The target was a helix-turn-helix DNA binding protein.

Target sequence: MARSKVVSIQATPRRSHKSSTAKIQAETLRKASRAGLPWEDDEVARLAQGIAADETSREIALSLGRTYYGVMGARTHVRFALDHWDALVPVAKDARKKAR

Starting minibinder sequence: HKLSKEQKLALVLQFFKPFLRKYPGDNGFVFLRRFKKIAREIKKENPDISKADLFEKVLERLAKEFNIDLEEALYSFEAVLEELEEENQ

All structures and binding outcomes here were computed, and no affinity measurement backs them.

## Candidate 1

The binder edits L13A and E78D gave a much higher predicted affinity than the starting design. In helix 1, L13 had rested against target V44, L47, A48 and V78; alanine only grazed this patch, while binder L9 and V12 reached target L82. In helix 4, the shorter D78 kept the salt bridge to target R96 and added one to K93. Relief of crowding, better charge pairing or both may have helped. This candidate became the reference.

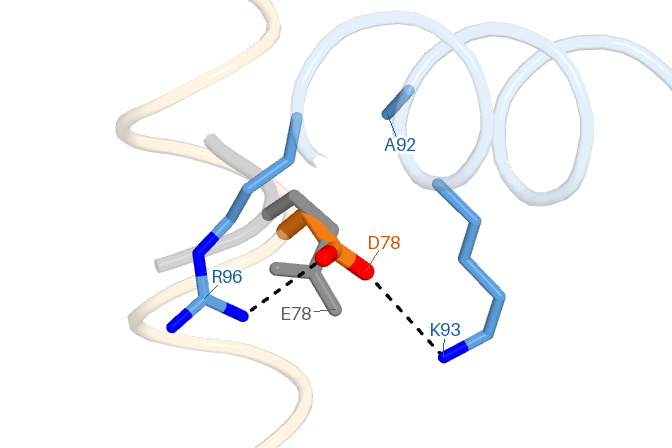
E78D beside target A92, K93 and R96, with the old side chain gray, the new one orange and target residues blue. Each close-up shows one of several predicted models, with close polar atoms joined by dashes; only those that persist from model to model count as bonds in the text.

## Candidate 2

With F16Y and Y75Q, predicted affinity was lower than for the reference. Y16 in helix 1 still met target H77 and A81, and Q75 in helix 4 still met target R96 and A99. Both edits added polarity where side chains lay against the target, which may have been costly, but the unchanged contacts offered no explanation. Neither was kept.

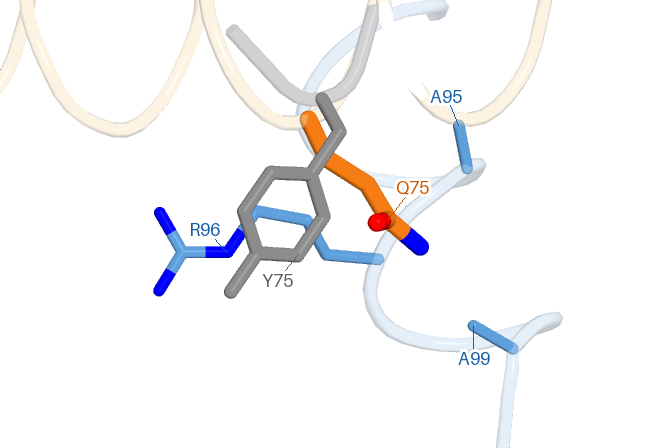
Y75Q with target A95, R96 and A99.

## Candidate 3

V12M and F55L were expected to reduce affinity greatly. The longer M12 in helix 1 traded target V78 for L88, and L55 in helix 3 lost the contact that phenylalanine had made with target F80. Branched valine and a broad aromatic ring probably fitted these hydrophobic sites better, though the two effects could not be separated. The reference stood.

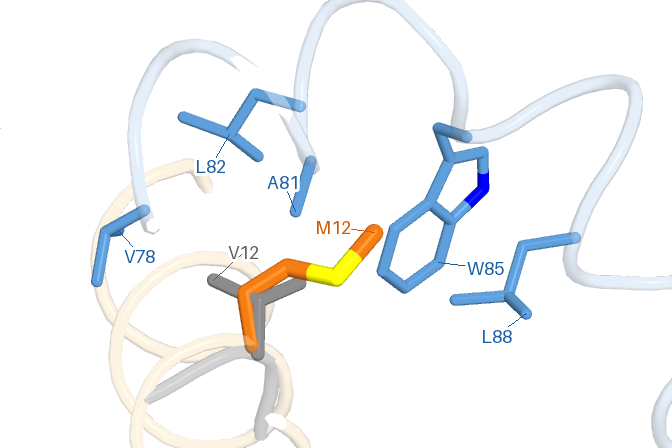
V12M among target V78, A81, L82, W85 and L88.

## Candidate 4

F16L with N27K left predicted affinity about the same. L16 stayed against target H77 and exchanged A81 for V78, suggesting that a smaller hydrophobic residue could serve here. N27, in helix 2, had only brushed target G73, so little was lost when lysine found no stable partner. The edits were not carried forward.

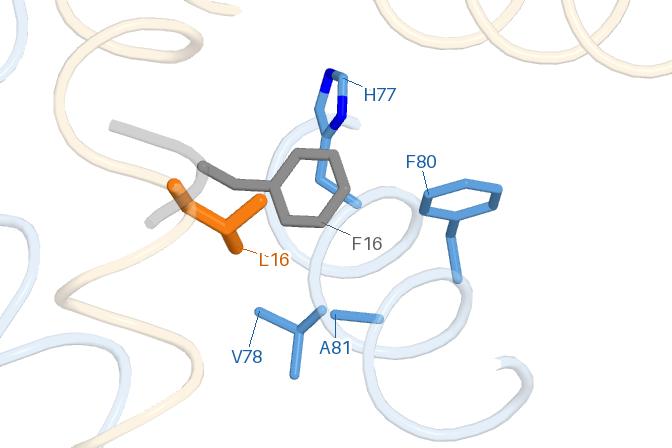
F16L near target H77, V78, F80 and A81.

## Candidate 5

Predicted affinity was higher with D26E and Y75I. The loop residue D26 had scarcely reached target Y69 and G70, whereas the longer glutamate lay against Y69. I75 retained target R96 and A99, plausibly suiting alanine and the nonpolar stretch of the arginine side chain. Elsewhere, binder F16 regained target F80, and binder L20 formed a backbone hydrogen bond with target W39. Both edits entered the new reference.

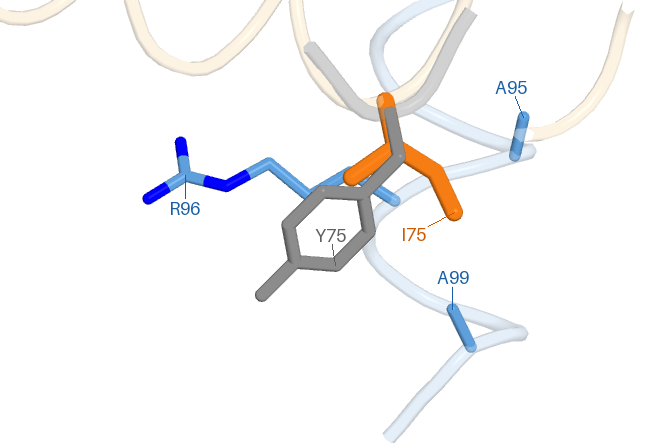
Y75I beside target A95, R96 and A99.

## Candidate 6

K8R and F29P made no appreciable difference to predicted affinity. In helix 1, arginine lay against target W85 as lysine had, preserving a long, positive side chain beside the aromatic ring. In helix 2, F29 had covered target M72, G73 and T76, while proline just skimmed T76. That patch therefore seemed to contribute little, unless the edits offset each other. The reference was unchanged.

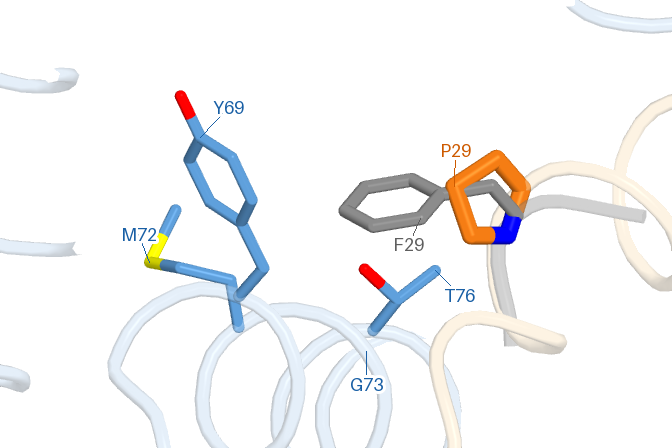
F29P with target Y69, M72, G73 and T76.

## Candidate 7

The pairing of K8R with E56R was expected to reduce affinity. R8 again met target W85. In helix 3, R56 kept target V91 and removed a negative charge from beside target D94, which might have looked favorable. However, binder L11 lost target W85, and binder L20 lost its backbone bond to target W39. Since K8R had been tolerated in candidate 6, E56R was the likelier cause. Both were dropped.

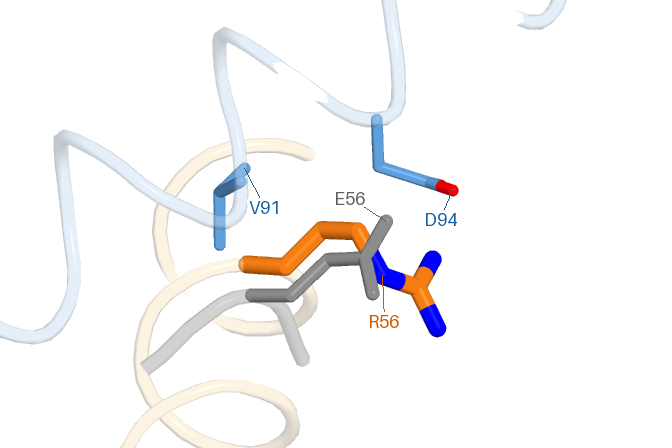
E56R near target V91 and D94.

## Candidate 8

Predicted affinity held roughly steady with R21K and A79K. R21 in helix 1 had touched target P38, hydrogen-bonded to the W39 backbone and paired with E40. Lysine replaced all this with a salt bridge to target D41, so the acidic region apparently offered alternative partners for a positive charge. K79 in helix 4 touched target R96, as alanine had. Neither edit was adopted.

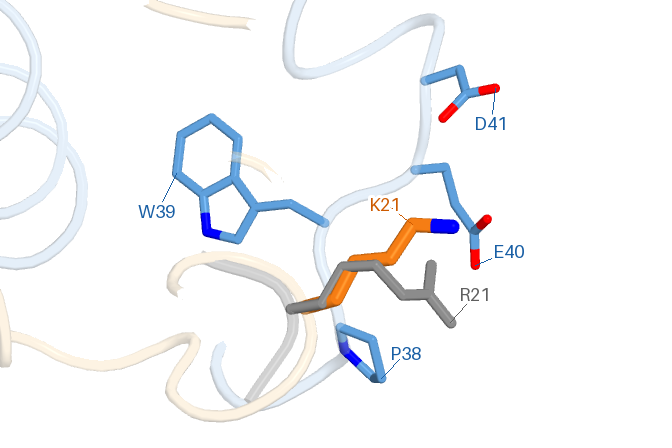
R21K beside target P38, W39, E40 and D41.

## Candidate 9

E6L and L9W, both in helix 1, led to lower predicted affinity. L6 added target Q49 to its contact with A52, and W9 spread beyond target I51 and A52 to A48, V78, R79 and L82. Farther along, binder L20 and P24 lost their backbone hydrogen bonds to target W39. The bulky indole may have shifted the helix, gaining local contact at the expense of the overall fit. The reference remained.

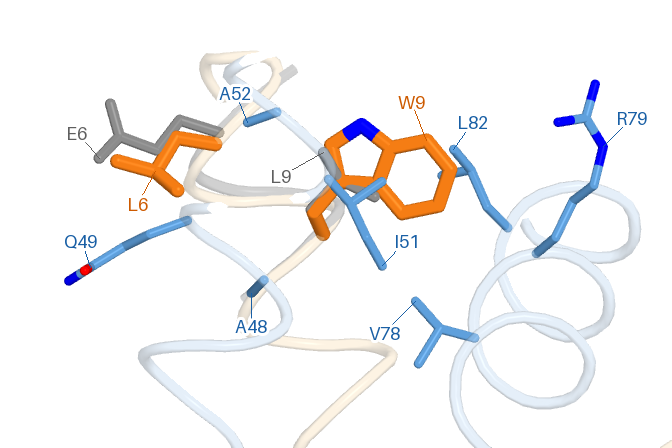
L9W and E6L with target A48, Q49, I51, A52, V78, R79 and L82.

## Candidate 10

Combining F16L with E26D was expected to reduce affinity. L16 gave up target F80 and picked up V78. The restored D26 left target Y69 for G70 and a hydrogen bond to T67, while binder L20 and R21 lost their bonds to the target W39 backbone. F16L had been tolerated in candidate 4, so this hinted that glutamate was preferable at 26, although the reference had changed since then. The edits were discarded.

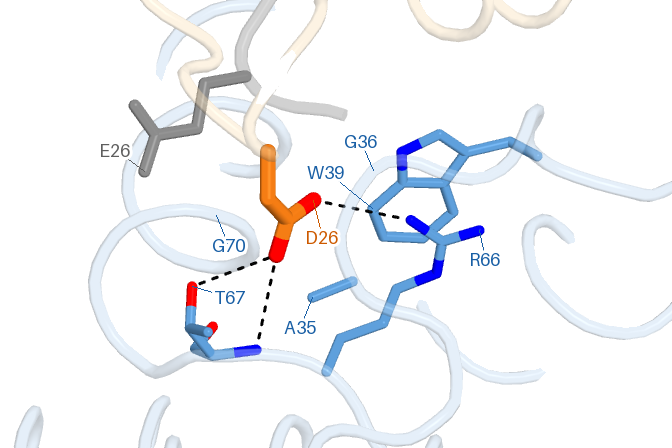
E26D near target W39, R66, T67 and G70, with the old binder laid onto the new pose.

## Candidate 11

For F16L with F31I, predicted affinity was lower. F16 and helix 2's F31 had both lain against target H77 and F80. L16 kept H77 but not F80, and I31 made only faint contact with H77. Removing both rings probably thinned the aromatic cluster too much, even with binder L32 now reaching target F80. The reference kept both phenylalanines.

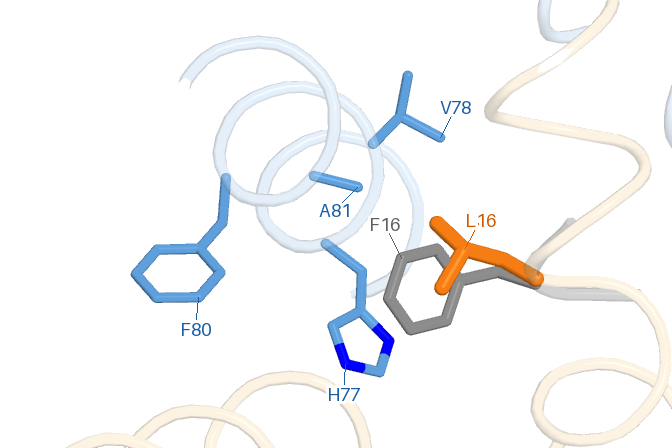
F16L beside target H77, V78, F80 and A81.

## Candidate 12

A large drop in predicted affinity followed K17P and L74Q. Proline lost lysine's salt bridge to target D41 and its contact with V44; lacking a backbone NH, it may also have distorted helix 1. In helix 4, Q74 lost target V91 and put a polar amide against A92 and A95. Either edit could have been damaging, and neither was retained.

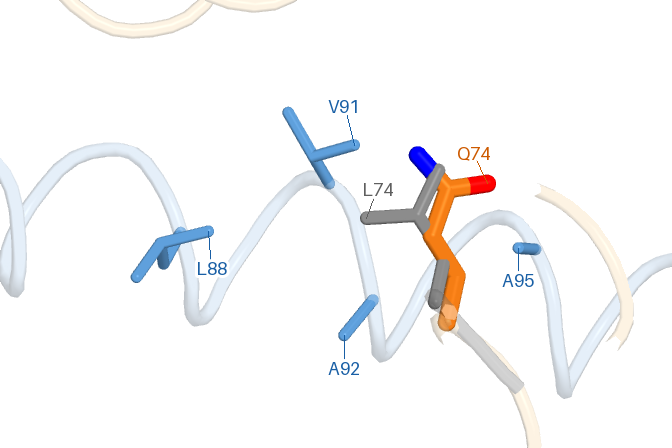
L74Q with target L88, V91, A92 and A95.

## Candidate 13

K8I together with D78L was expected to reduce affinity sharply. I8 still touched target W85, and L78 still touched target A92, K93 and R96, but the salt bridge to R96 was gone. An acid seemed better suited to those basic neighbors. K8I may have contributed too, since it removed the positive charge beside the tryptophan ring. The reference stayed as it was.

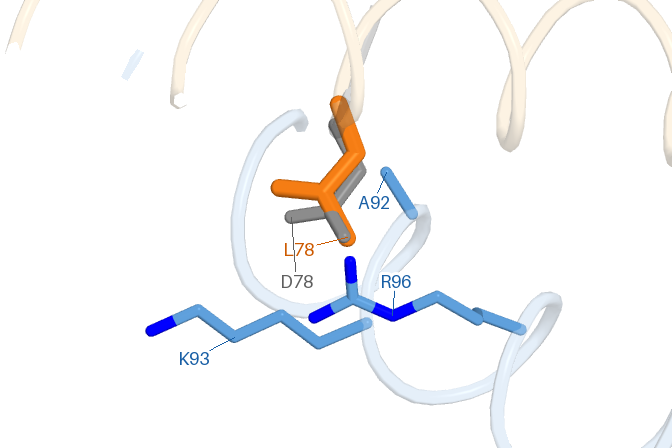
D78L next to target A92, K93 and R96.

## Candidate 14

With F16V and E56Q, predicted affinity was essentially unchanged. V16 kept target H77 and exchanged F80 and A81 for V78, while binder F15 took up A81. Q56 retained target V91 and replaced the like-charge encounter with D94 by a hydrogen bond. A gain there might have masked a loss at 16, or both edits might have been neutral. They were not taken forward.

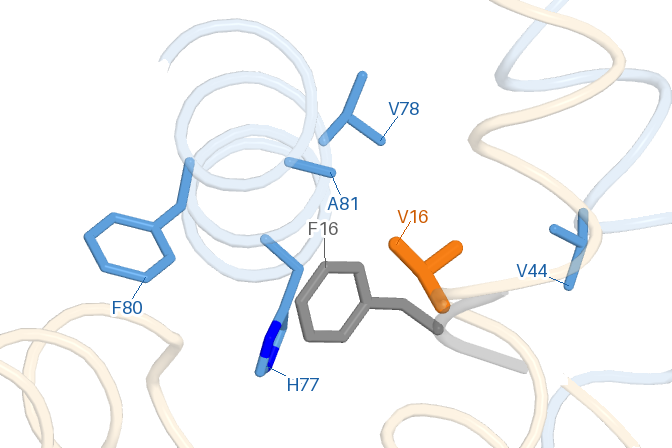
F16V among target V44, H77, V78, F80 and A81.

## Candidate 15

Predicted affinity was far lower with F16Y and F77W. Both new rings kept their partners: target H77, F80 and A81 for Y16, and target W85, L88, V89 and A92 for W77 in helix 4. Binder L20 and P24, however, lost their backbone bonds to target W39. The larger rings may have displaced the binder, though the local contacts did not account for the size of the drop. Both edits were set aside.

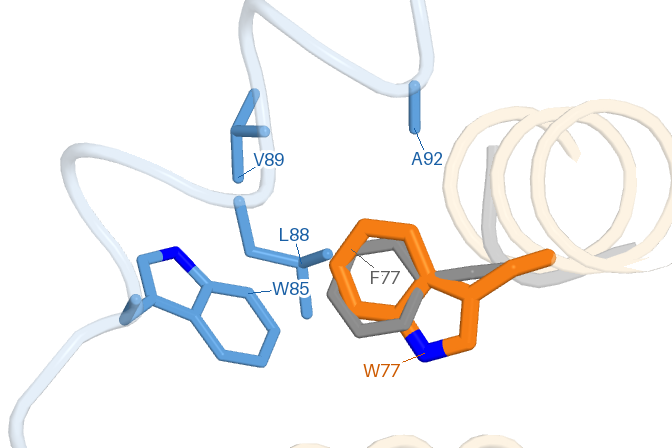
F77W against target W85, L88, V89 and A92.

## Candidate 16

F55H and L74F were expected to reduce affinity substantially. H55 hydrogen-bonded to target H84 but lost F80, L88 and V91, probably a poor exchange for such broad hydrophobic coverage. F74 added target L88 to leucine's partners, yet any benefit was outweighed, and its bulk may itself have been unwelcome. The reference was retained.

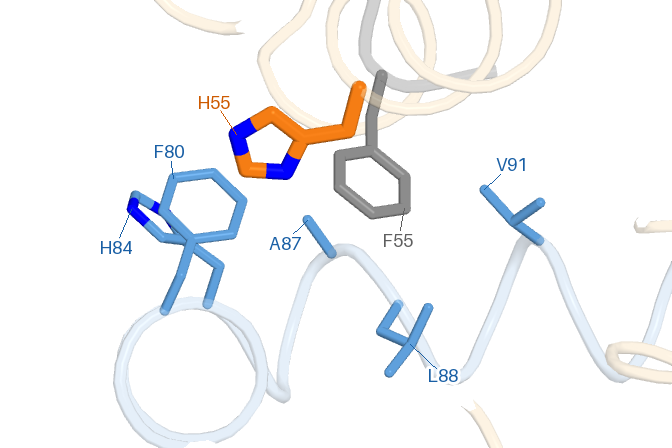
F55H with target F80, H84, A87, L88 and V91.

## Candidate 17

V12Y with L74S gave a much lower predicted affinity. The complex could not be modelled reliably, so the new contacts were unknown. V12 had nestled among target V78, A81, L82 and W85, where tyrosine was plausibly too large. Serine would have offered little to target V91, A92 and A95, which L74 had covered. Neither edit was kept.

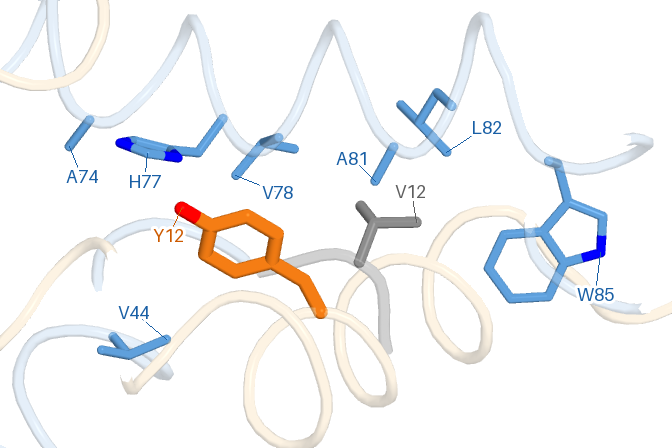
V12Y with target V78, A81, L82 and W85.

## Candidate 18

Predicted affinity was markedly lower with A10F and F16Y. In helix 1, A10 had hardly touched target A48, whereas F10 met A45. Y16 lost target F80, and binder L20 and P24 lost their backbone bonds to target W39. Every candidate containing F16Y had fared worse, suggesting that the hydroxyl was poorly accommodated, although it was never tested alone. The reference stood.

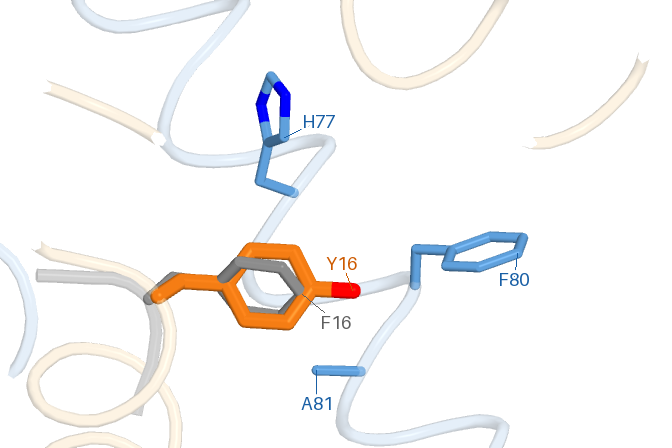
F16Y near target H77, F80 and A81.

## The final design and the target's preferences

Candidate 5 was the best overall, carrying L13A, D26E, Y75I and E78D. Its interface was modelled with confidence, and its predicted affinity was much higher than that of the starting design.

Final sequence: HKLSKEQKLALVAQFFKPFLRKYPGENGFVFLRRFKKIAREIKKENPDISKADLFEKVLERLAKEFNIDLEEALISFDAVLEELEEENQ

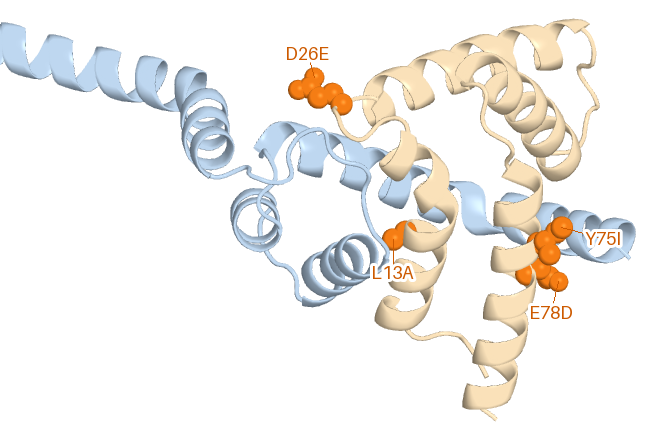
The final complex, with the target pale blue, the binder pale orange and the side chains changed from the start as orange spheres.

Because the edits came in pairs, preferences at single positions remained inferences. The predictions favored a closely fitted hydrophobic face against the target's helical surface from H77 to A95. On the binder, this meant leucine at 9 and 74, compact valine at 12, alanine at 13, and phenylalanine at 31, 55 and 77. Position 16 sometimes tolerated smaller hydrophobic residues, and position 29 appeared forgiving.

Around that face, the predictions favored an acid at binder 78 facing target K93 and R96, isoleucine at 75 beside target R96 and A99, and glutamate at 26 reaching target Y69. They also favored keeping positive side chains at binder 17 and 21, near target E40 and D41, and at binder 8, beside target W85.

The changes to avoid, according to the predictions, were extra bulk at binder 9, 10, 12, 74 or 77, polar replacements at 16, 55 or 74, arginine at 56, proline at 17 and loss of the acid at 78. A new hydrogen bond or a wider contact patch was not by itself enough to raise predicted affinity.